# Substitutions in a nanobody directed at an anti-sigma factor antagonist

The target is an anti-sigma factor antagonist from Ectothiorhodospiraceae.

Target sequence: MPLTTSYSDEDGELIIRISGQFDFGLHRDFRDAYRNATGVRRFVVDLADTEYMDSSALGMLLLLREHAESHSSQVELRNVSGELERILRIANFHQLFPMRN

Starting nanobody, numbered sequentially rather than by an antibody scheme: QVQLQESGGGLVQAGGSLRLSCAASGRTSIINVMGWFRQAPGKEREFVAAVFWSSDFRYYADSVKGRFTISRDNAKNTVFLQMNSLKPEDTAVYYCAGDPKGVFYLGAESWDYWGKGTQVTVSS

Predicted complex (target, then binder):
Amino acid sequence: MPLTTSYSDEDGELIIRISGQFDFGLHRDFRDAYRNATGVRRFVVDLADTEYMDSSALGMLLLLREHAESHSSQVELRNVSGELERILRIANFHQLFPMRN
Amino acid sequence: QVQLQESGGGLVQAGGSLRLSCAASGRTSIINVMGWFRQAPGKEREFVAAVFWSSDFRYYADSVKGRFTISRDNAKNTVFLQMNSLKPEDTAVYYCAGDPKGVFYLGAESWDYWGKGTQVTVSS
């Protein structure tokens, strides 16, 4: 499953976990994951199992941020490490998204 | 034990509406999330919508978003599925499901409690 979705009621978090390739091939599934939910305090993109991310993935994260702002929700990147963290920091995404472990 | 009983199914013309109900009884305090699944002939059971008893969180399958609304009445231990703008492809047996976890997943195999189902048939 390259994209899975779960919800934690205690924290009010919708968790979108990306496994393997985070690229344009996931664009529809990623959008549907967050637009199909209401009542979310925080959207979490969990990158623990993500092996690759390209510029389209960065764009998808920006679209999620725009969605969350229009719904008074937050967005967080979680379990970012290694090369992915370097890519995100070079793109200055650490200034746009909290990055948590 | 928890028992789930669906009602409100039937035959309706395309474009019409139906409201399904699911009454939970027994040890209902152990259930945190309630949802609806459906199964068309020859297909696997698929997720439709979910709601928690304790929060405003709602989640909808893409195929029903904007047409279906899940709601609940905590005092009656009942959840509802309002189905508007029905299409022939919505024809299925609709199942109520419940789960004790504070986290839910979309796969039917992740849900512990099931009703017997109610038939919804949408004619063209």

All structures and binding outcomes described here come from computation, and none has been measured.

## V to L at position 103, F to W at 104 and Y to L at 105

These CDR3 substitutions are predicted to destabilize the complex. In the parent sequence, V103, F104 and Y105 lie against the target's strand residues S8, Y7 and S6, respectively, and F104 forms a backbone hydrogen bond with Y7. The variant has no reliable pose, perhaps because the reshaped side chains fit this strand poorly.

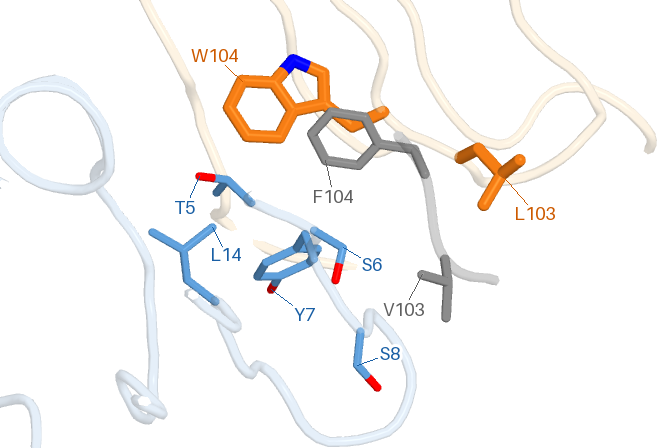
Positions 103 (V to L) and 104 (F to W) near target S6, Y7 and S8, with old side chains gray, new ones orange and target residues blue. Each close-up shows one of several predicted models, with close polar atoms joined by dashes; the text goes by what most predictions agree on, which may be fewer bonds.

## S to D at position 29 and R to A at 58

This variant is a poorer predicted binder and cannot be placed with confidence. S29 in CDR1 has no steady target contact, while R58 in CDR2 hydrogen-bonds to target T38, backbone to backbone. Alanine could make the same bond, so the contacts do not explain the loss.

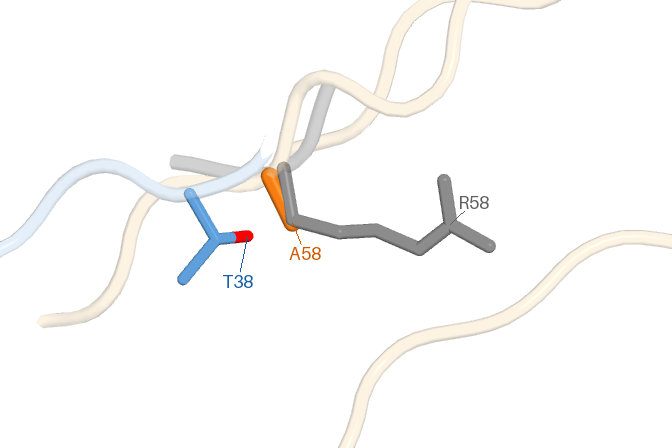
R to A at position 58, beside target T38.

## S to P at position 55, V to I at 103 and Y to S at 105

The predicted effect is negative, and no dependable pose emerges. Proline removes the CDR2 serine that hydrogen-bonds to target D9 and constrains the backbone, while serine at 105 offers less surface to target S6. Either could contribute.

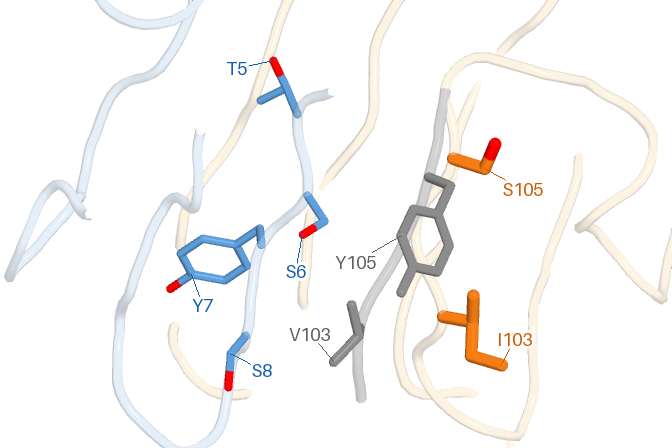
V to I at 103 and Y to S at 105, overlaid on the parent pose near target T5 to S8.

## S to V at position 55, R to E at 58 and V to M at 103

This combination is predicted to impair binding, leaving its geometry uncertain. Valine has no hydroxyl to offer target D9, and glutamate adds negative charge facing an already acidic target. The role of methionine, replacing the valine against target S8, is unresolved. The starting sequence remains the parent.

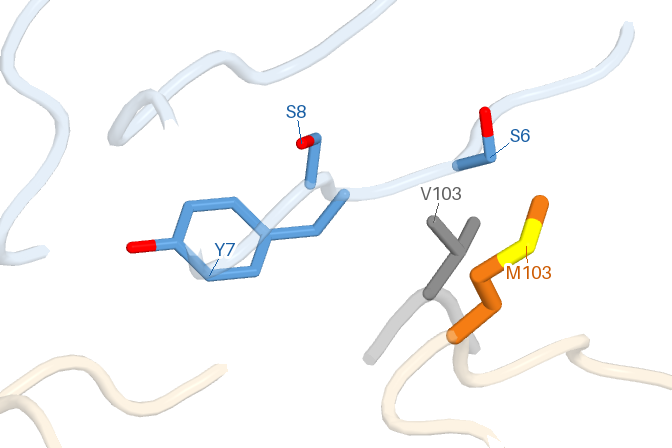
V to M at 103, overlaid on the parent pose near target S6, Y7 and S8.

## Y to F at position 59 and L to P at 106

The pair is predicted to stabilize the complex and is carried forward. Y59 in CDR2 contacts target T5, L14, N36 and A37 and hydrogen-bonds to the backbone of A33. F59 lacks that bond and rests on N36 and A37. P106 grazes target T5, whereas leucine has no steady contact. Proline may stiffen CDR3 in a suitable shape, although neither substitution is tested alone.

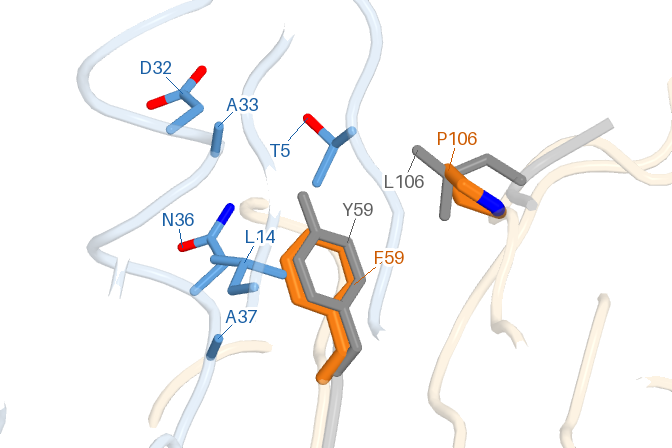
Y to F at 59 and L to P at 106, with target T5, L14, A33, N36 and A37.

## F to V at position 104 and Y to L at 105

This variant is a much poorer predicted binder than the new parent sequence, with no credible placement. It removes the aromatic rings lying on target Y7 and S6. The smaller aliphatic side chains may cover that strand less effectively.

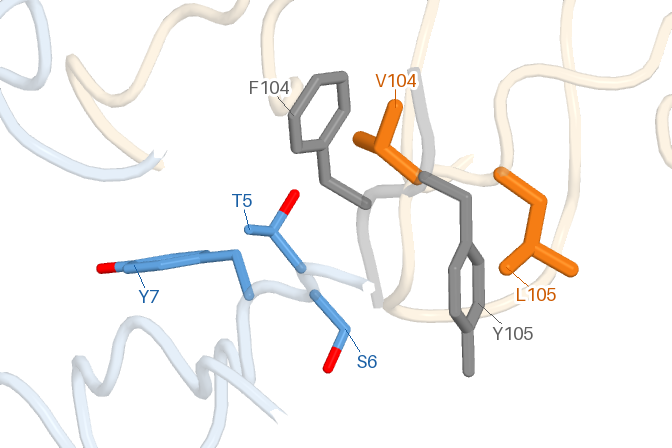
F to V at 104 and Y to L at 105, beside target T5, S6 and Y7.

## S to L at position 54, D to S at 56 and Y to D at 105

These substitutions are predicted to be strongly deleterious, and the pose is unresolved. Leucine cannot reproduce the hydrogen bond from S54 to target D9, and aspartate puts a charge where Y105 meets target S6. D56 only brushes target T38 and G39, making it a less obvious cause.

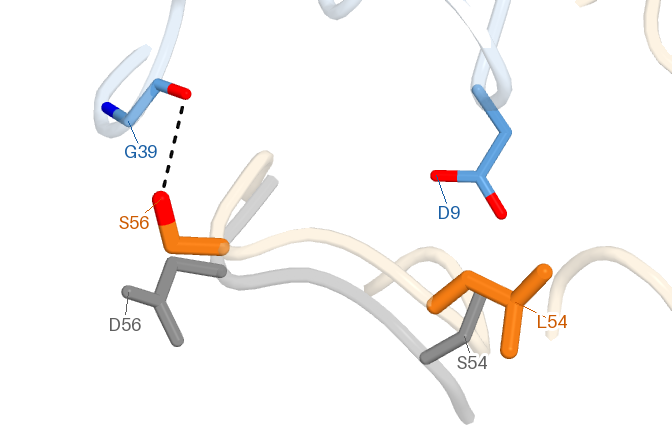
S to L at 54 and D to S at 56, near target D9 and G39.

## F to H at position 57 and Y to T at 105

The predicted effect is strongly negative, with no trustworthy pose. F57 in CDR2 sits on a hydrophobic patch formed by target Y7, L14 and V40, which probably suits the more polar histidine poorly. The ring against target S6 is also lost, so the effects cannot be separated.

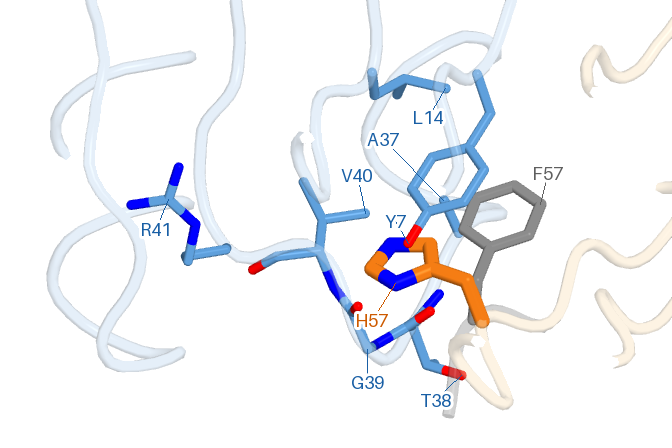
F to H at 57, overlaid on the parent pose near target Y7, L14 and V40.

## F to Y at position 59 and Y to I at 105

This pair is predicted to impair binding severely and yields no reliable structure. It restores the starting tyrosine beside target N36 and A37 and puts a branched, nonpolar residue in place of the ring on target S6. Because Y59 is accommodated in the starting complex, isoleucine is the likelier difficulty.

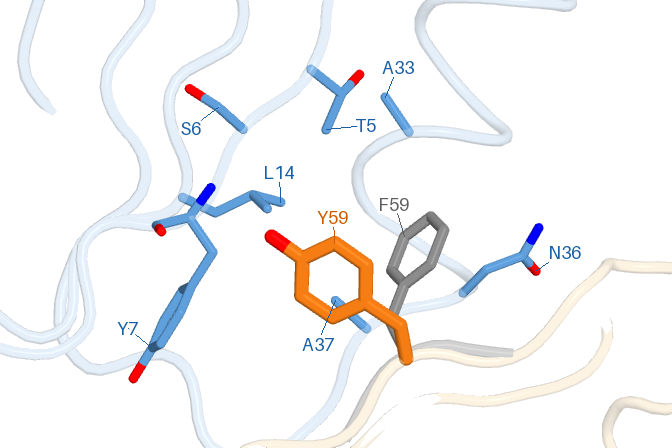
F to Y at 59, overlaid on the parent pose near target A33, N36 and A37.

## F to Y at position 104 and Y to R at 105

A large destabilization of the complex is predicted, and the nanobody's position is uncertain. The ring against target Y7 gains a hydroxyl, and the ring against target S6 gives way to a long cation. Both may be costly to shield from water.

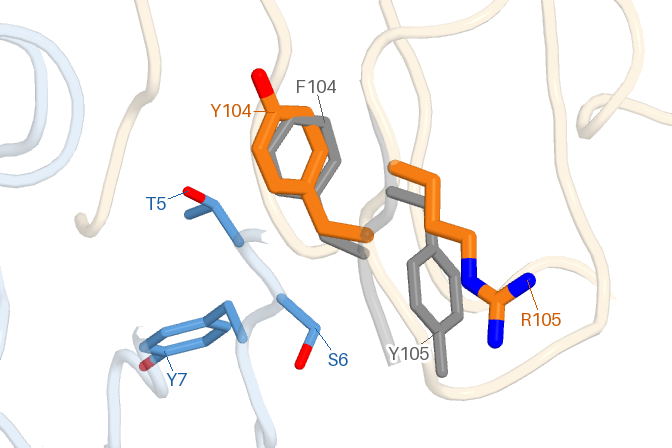
F to Y at 104 and Y to R at 105, overlaid on the parent pose near target S6 and Y7.

## S to Q at position 55, G to R at 102 and P to V at 106

This variant is predicted to bind far more weakly and lacks a dependable pose. S55 and the G102 backbone both hydrogen-bond to target D9, and glutamine may be too long to replace the serine. Valine also removes the proline's constraint near target T5. No single cause is isolated.

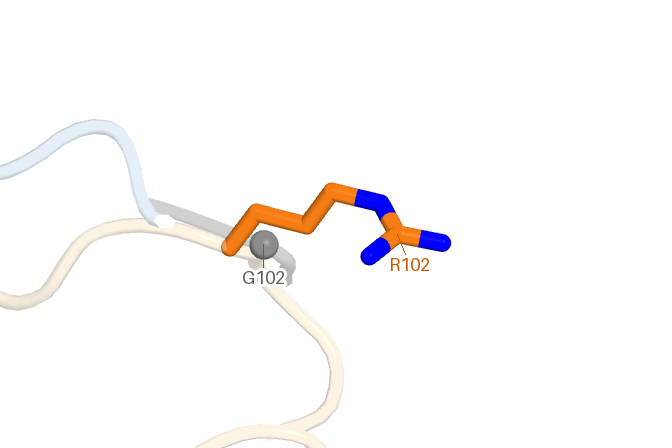
G to R at 102, overlaid on the parent pose, with no target residue close enough to draw.

## F to P at position 52 and G to Y at 102

These substitutions are predicted to destabilize the complex greatly, and no clear arrangement results. Proline removes the ring resting on target Y7 and D9 and may distort CDR2. Tyrosine adds bulk where the CDR3 backbone bonds to D9. The parent sequence is retained.

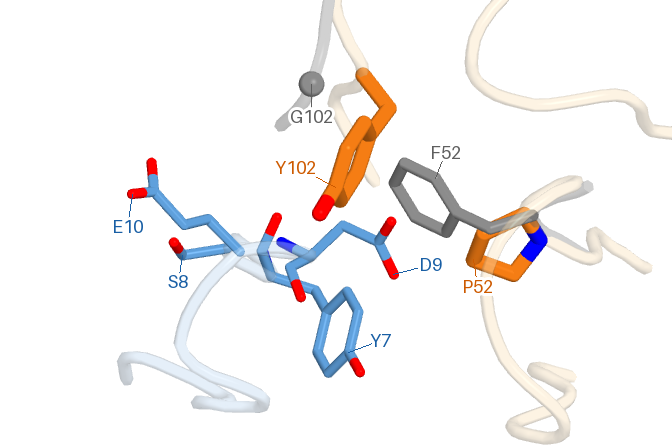
F to P at 52 and G to Y at 102, overlaid on the parent pose near target Y7 to E10.

## S to D at position 29, G to R at 102 and V to I at 103

This variant is a better predicted binder and becomes the parent sequence. R102 preserves the backbone hydrogen bond to target D9 while adding packing and a salt bridge with it. D29 remains without steady contact, and I103, like the valine it replaces, only skims target S6 and Y7.

Charge complementarity is thus the most plausible explanation, though it is not isolated. Each substitution has already appeared in an unfavorable combination, which shows how little a group's outcome says about any one member.

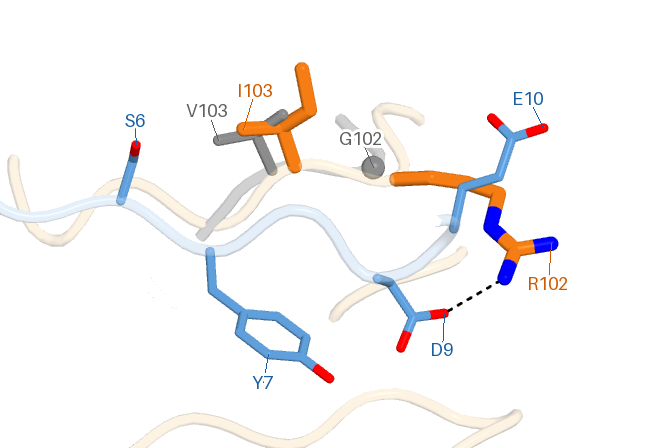
G to R at 102 and V to I at 103, with target S6, Y7, D9 and E10.

## R to G at position 58 and Y to V at 105

The predicted effect is markedly negative, without a credible pose. Glycine may loosen the backbone that bonds to target T38, while valine supplies a small, wholly nonpolar surface in place of the ring on target S6.

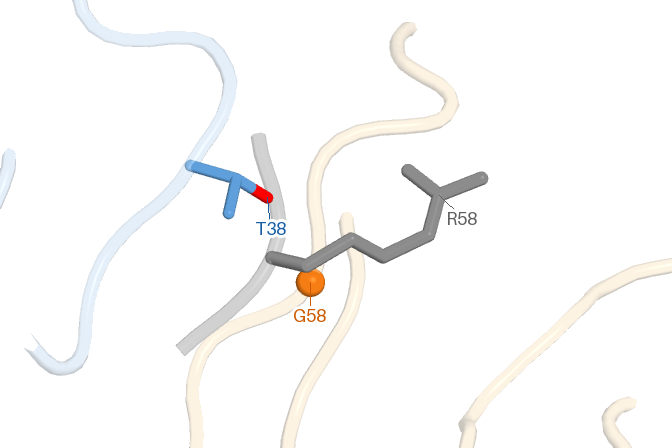
R to G at 58, overlaid on the parent pose beside target T38.

## F to L at position 52, F to H at 57 and I to V at 103

This combination is predicted to be highly deleterious and cannot be positioned reliably. Both CDR2 phenylalanines around target Y7 are replaced, probably weakening the packing that extends to target D9, L14 and V40. Returning the lightly engaged position 103 to valine seems less consequential.

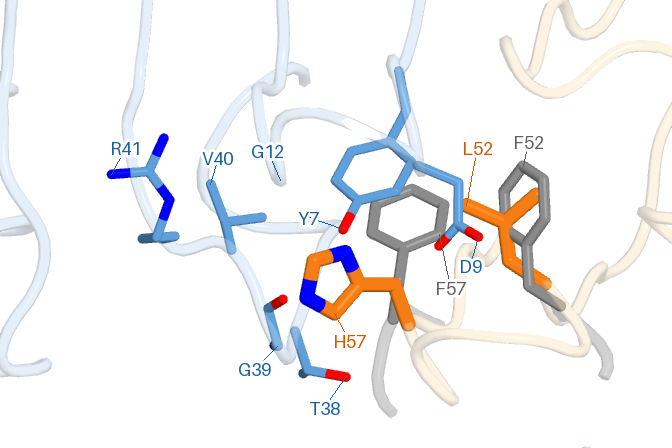
F to L at 52 and F to H at 57, overlaid on the parent pose near target Y7, D9 and V40.

## F to L at positions 52 and 57

The double substitution is predicted to impair binding greatly, again leaving the pose undefined. Leucine preserves hydrophobicity, so the result suggests that the surface around target Y7 needs the size or flatness of a phenyl ring at one or both positions. The parent sequence is unchanged.

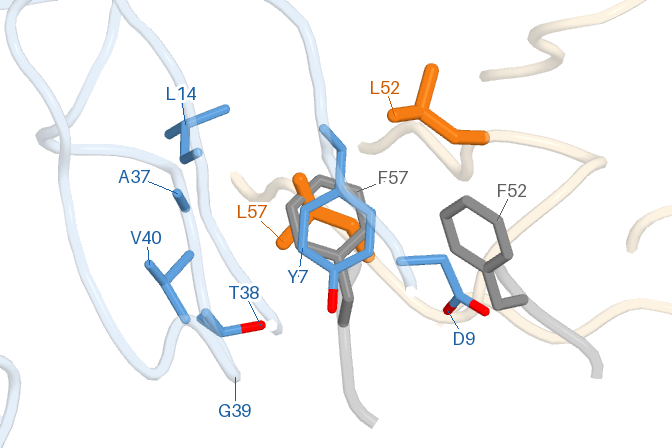
F to L at 52 and 57, near target Y7, D9, L14 and V40.

## F to Y at position 59 and Y to T at 105

This pair is predicted to be beneficial and is carried forward. Y59 keeps the contacts with target N36 and A37 but loses the one F59 makes with T5 in this parent. T105 only brushes target T5 and S6. Elsewhere, F57 trades target L14 for A37, R102 gains packing on E10, I103 settles on S8, and F104 loses its packing on Y7.

The gain may reflect this wider adjustment, since neither new side chain clearly improves its own contacts. Tyrosine is evidently dispensable at 105 in this background, which suggests that histidine at 57 contributed to the earlier loss involving T105.

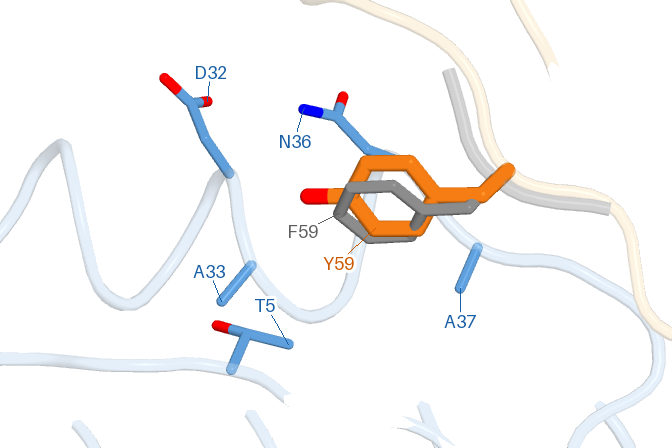
F to Y at 59, with target T5, A33, N36 and A37.

## S to T at position 55 and R to Q at 102

This variant is a far poorer predicted binder, although it retains a pose. T55 hydrogen-bonds to target Y7 instead of D9. Q102 keeps the backbone bond to D9 but loses the packing on target E10, along with the positive charge. F57 regains target L14, which apparently cannot offset the weaker engagement of the acidic loop.

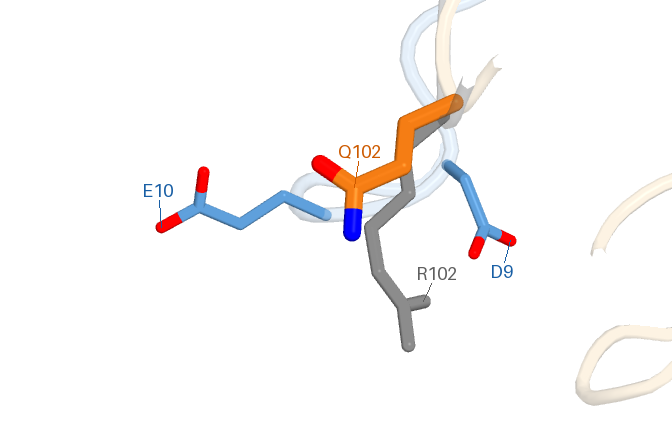
R to Q at 102, beside target D9 and E10.

## S to T at position 55, F to H at 57 and F to M at 104

These substitutions are predicted to be severely deleterious, and no reliable complex is obtained. Threonine may again disturb the bond to target D9, while histidine brings polarity to target Y7, A37 and V40. Methionine could retain the backbone bond from position 104 to Y7, so its contribution is unclear.

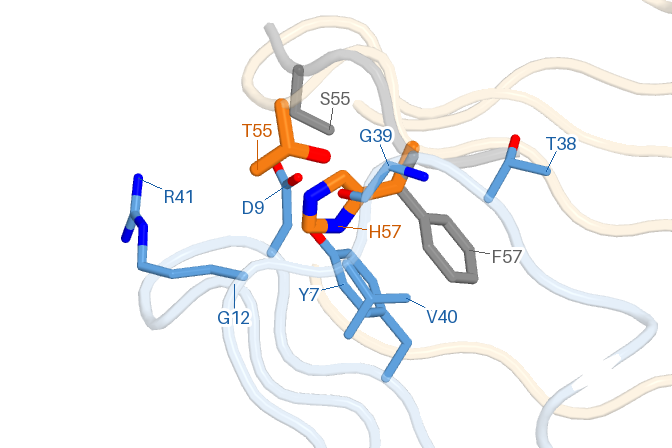
S to T at 55 and F to H at 57, overlaid on the parent pose near target Y7, D9 and V40.

## The resulting design and the target's preferences

The best design is the variant that combines Y59 with T105. Relative to the start, it carries D29, R102, I103, T105 and P106. It is a far better predicted binder, although confidence in its modelled interface is only moderate.

Final sequence: QVQLQESGGGLVQAGGSLRLSCAASGRTDIINVMGWFRQAPGKEREFVAAVFWSSDFRYYADSVKGRFTISRDNAKNTVFLQMNSLKPEDTAVYYCAGDPKRIFTPGAESWDYWGKGTQVTVSS

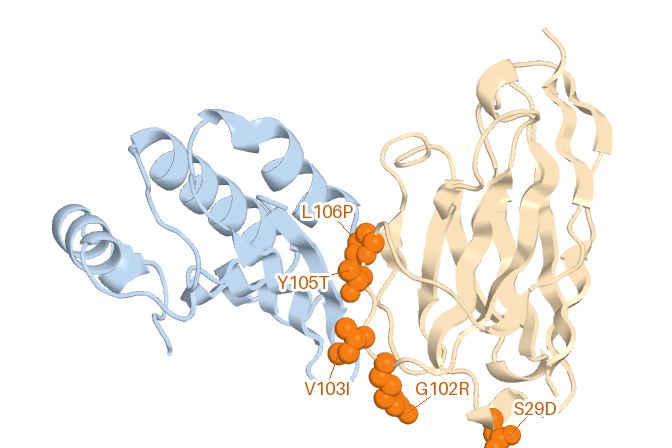
The final complex, with the target pale blue, the nanobody pale orange and side chains that differ from the start as orange spheres.

The predictions favor a binder that meets the target's acidic D9 and E10 loop with small hydroxyl side chains, S54 and S55, and a positive residue, R102. They favor F52 and F57 around target Y7, with F57 extending to A37 and V40, and an aromatic residue at 59 against target N36 and A37.

Backbone hydrogen bonds from binder positions 58, 60, 102 and 104 to target T38, N36, D9 and Y7, respectively, support this arrangement. Along the target's strand, the preferred CDR3 has I103, F104, T105 and P106, with threonine at 105 favored only in the final background.

The predictions argue against replacing the serines at 54 and 55, neutralizing R102, putting histidine or leucine in place of the CDR2 phenylalanines, or exchanging R58 or F104. Charged or purely aliphatic residues at 105 also appear only in poorer predicted binders. Because every variant combines substitutions, these preferences remain inferences about individual positions.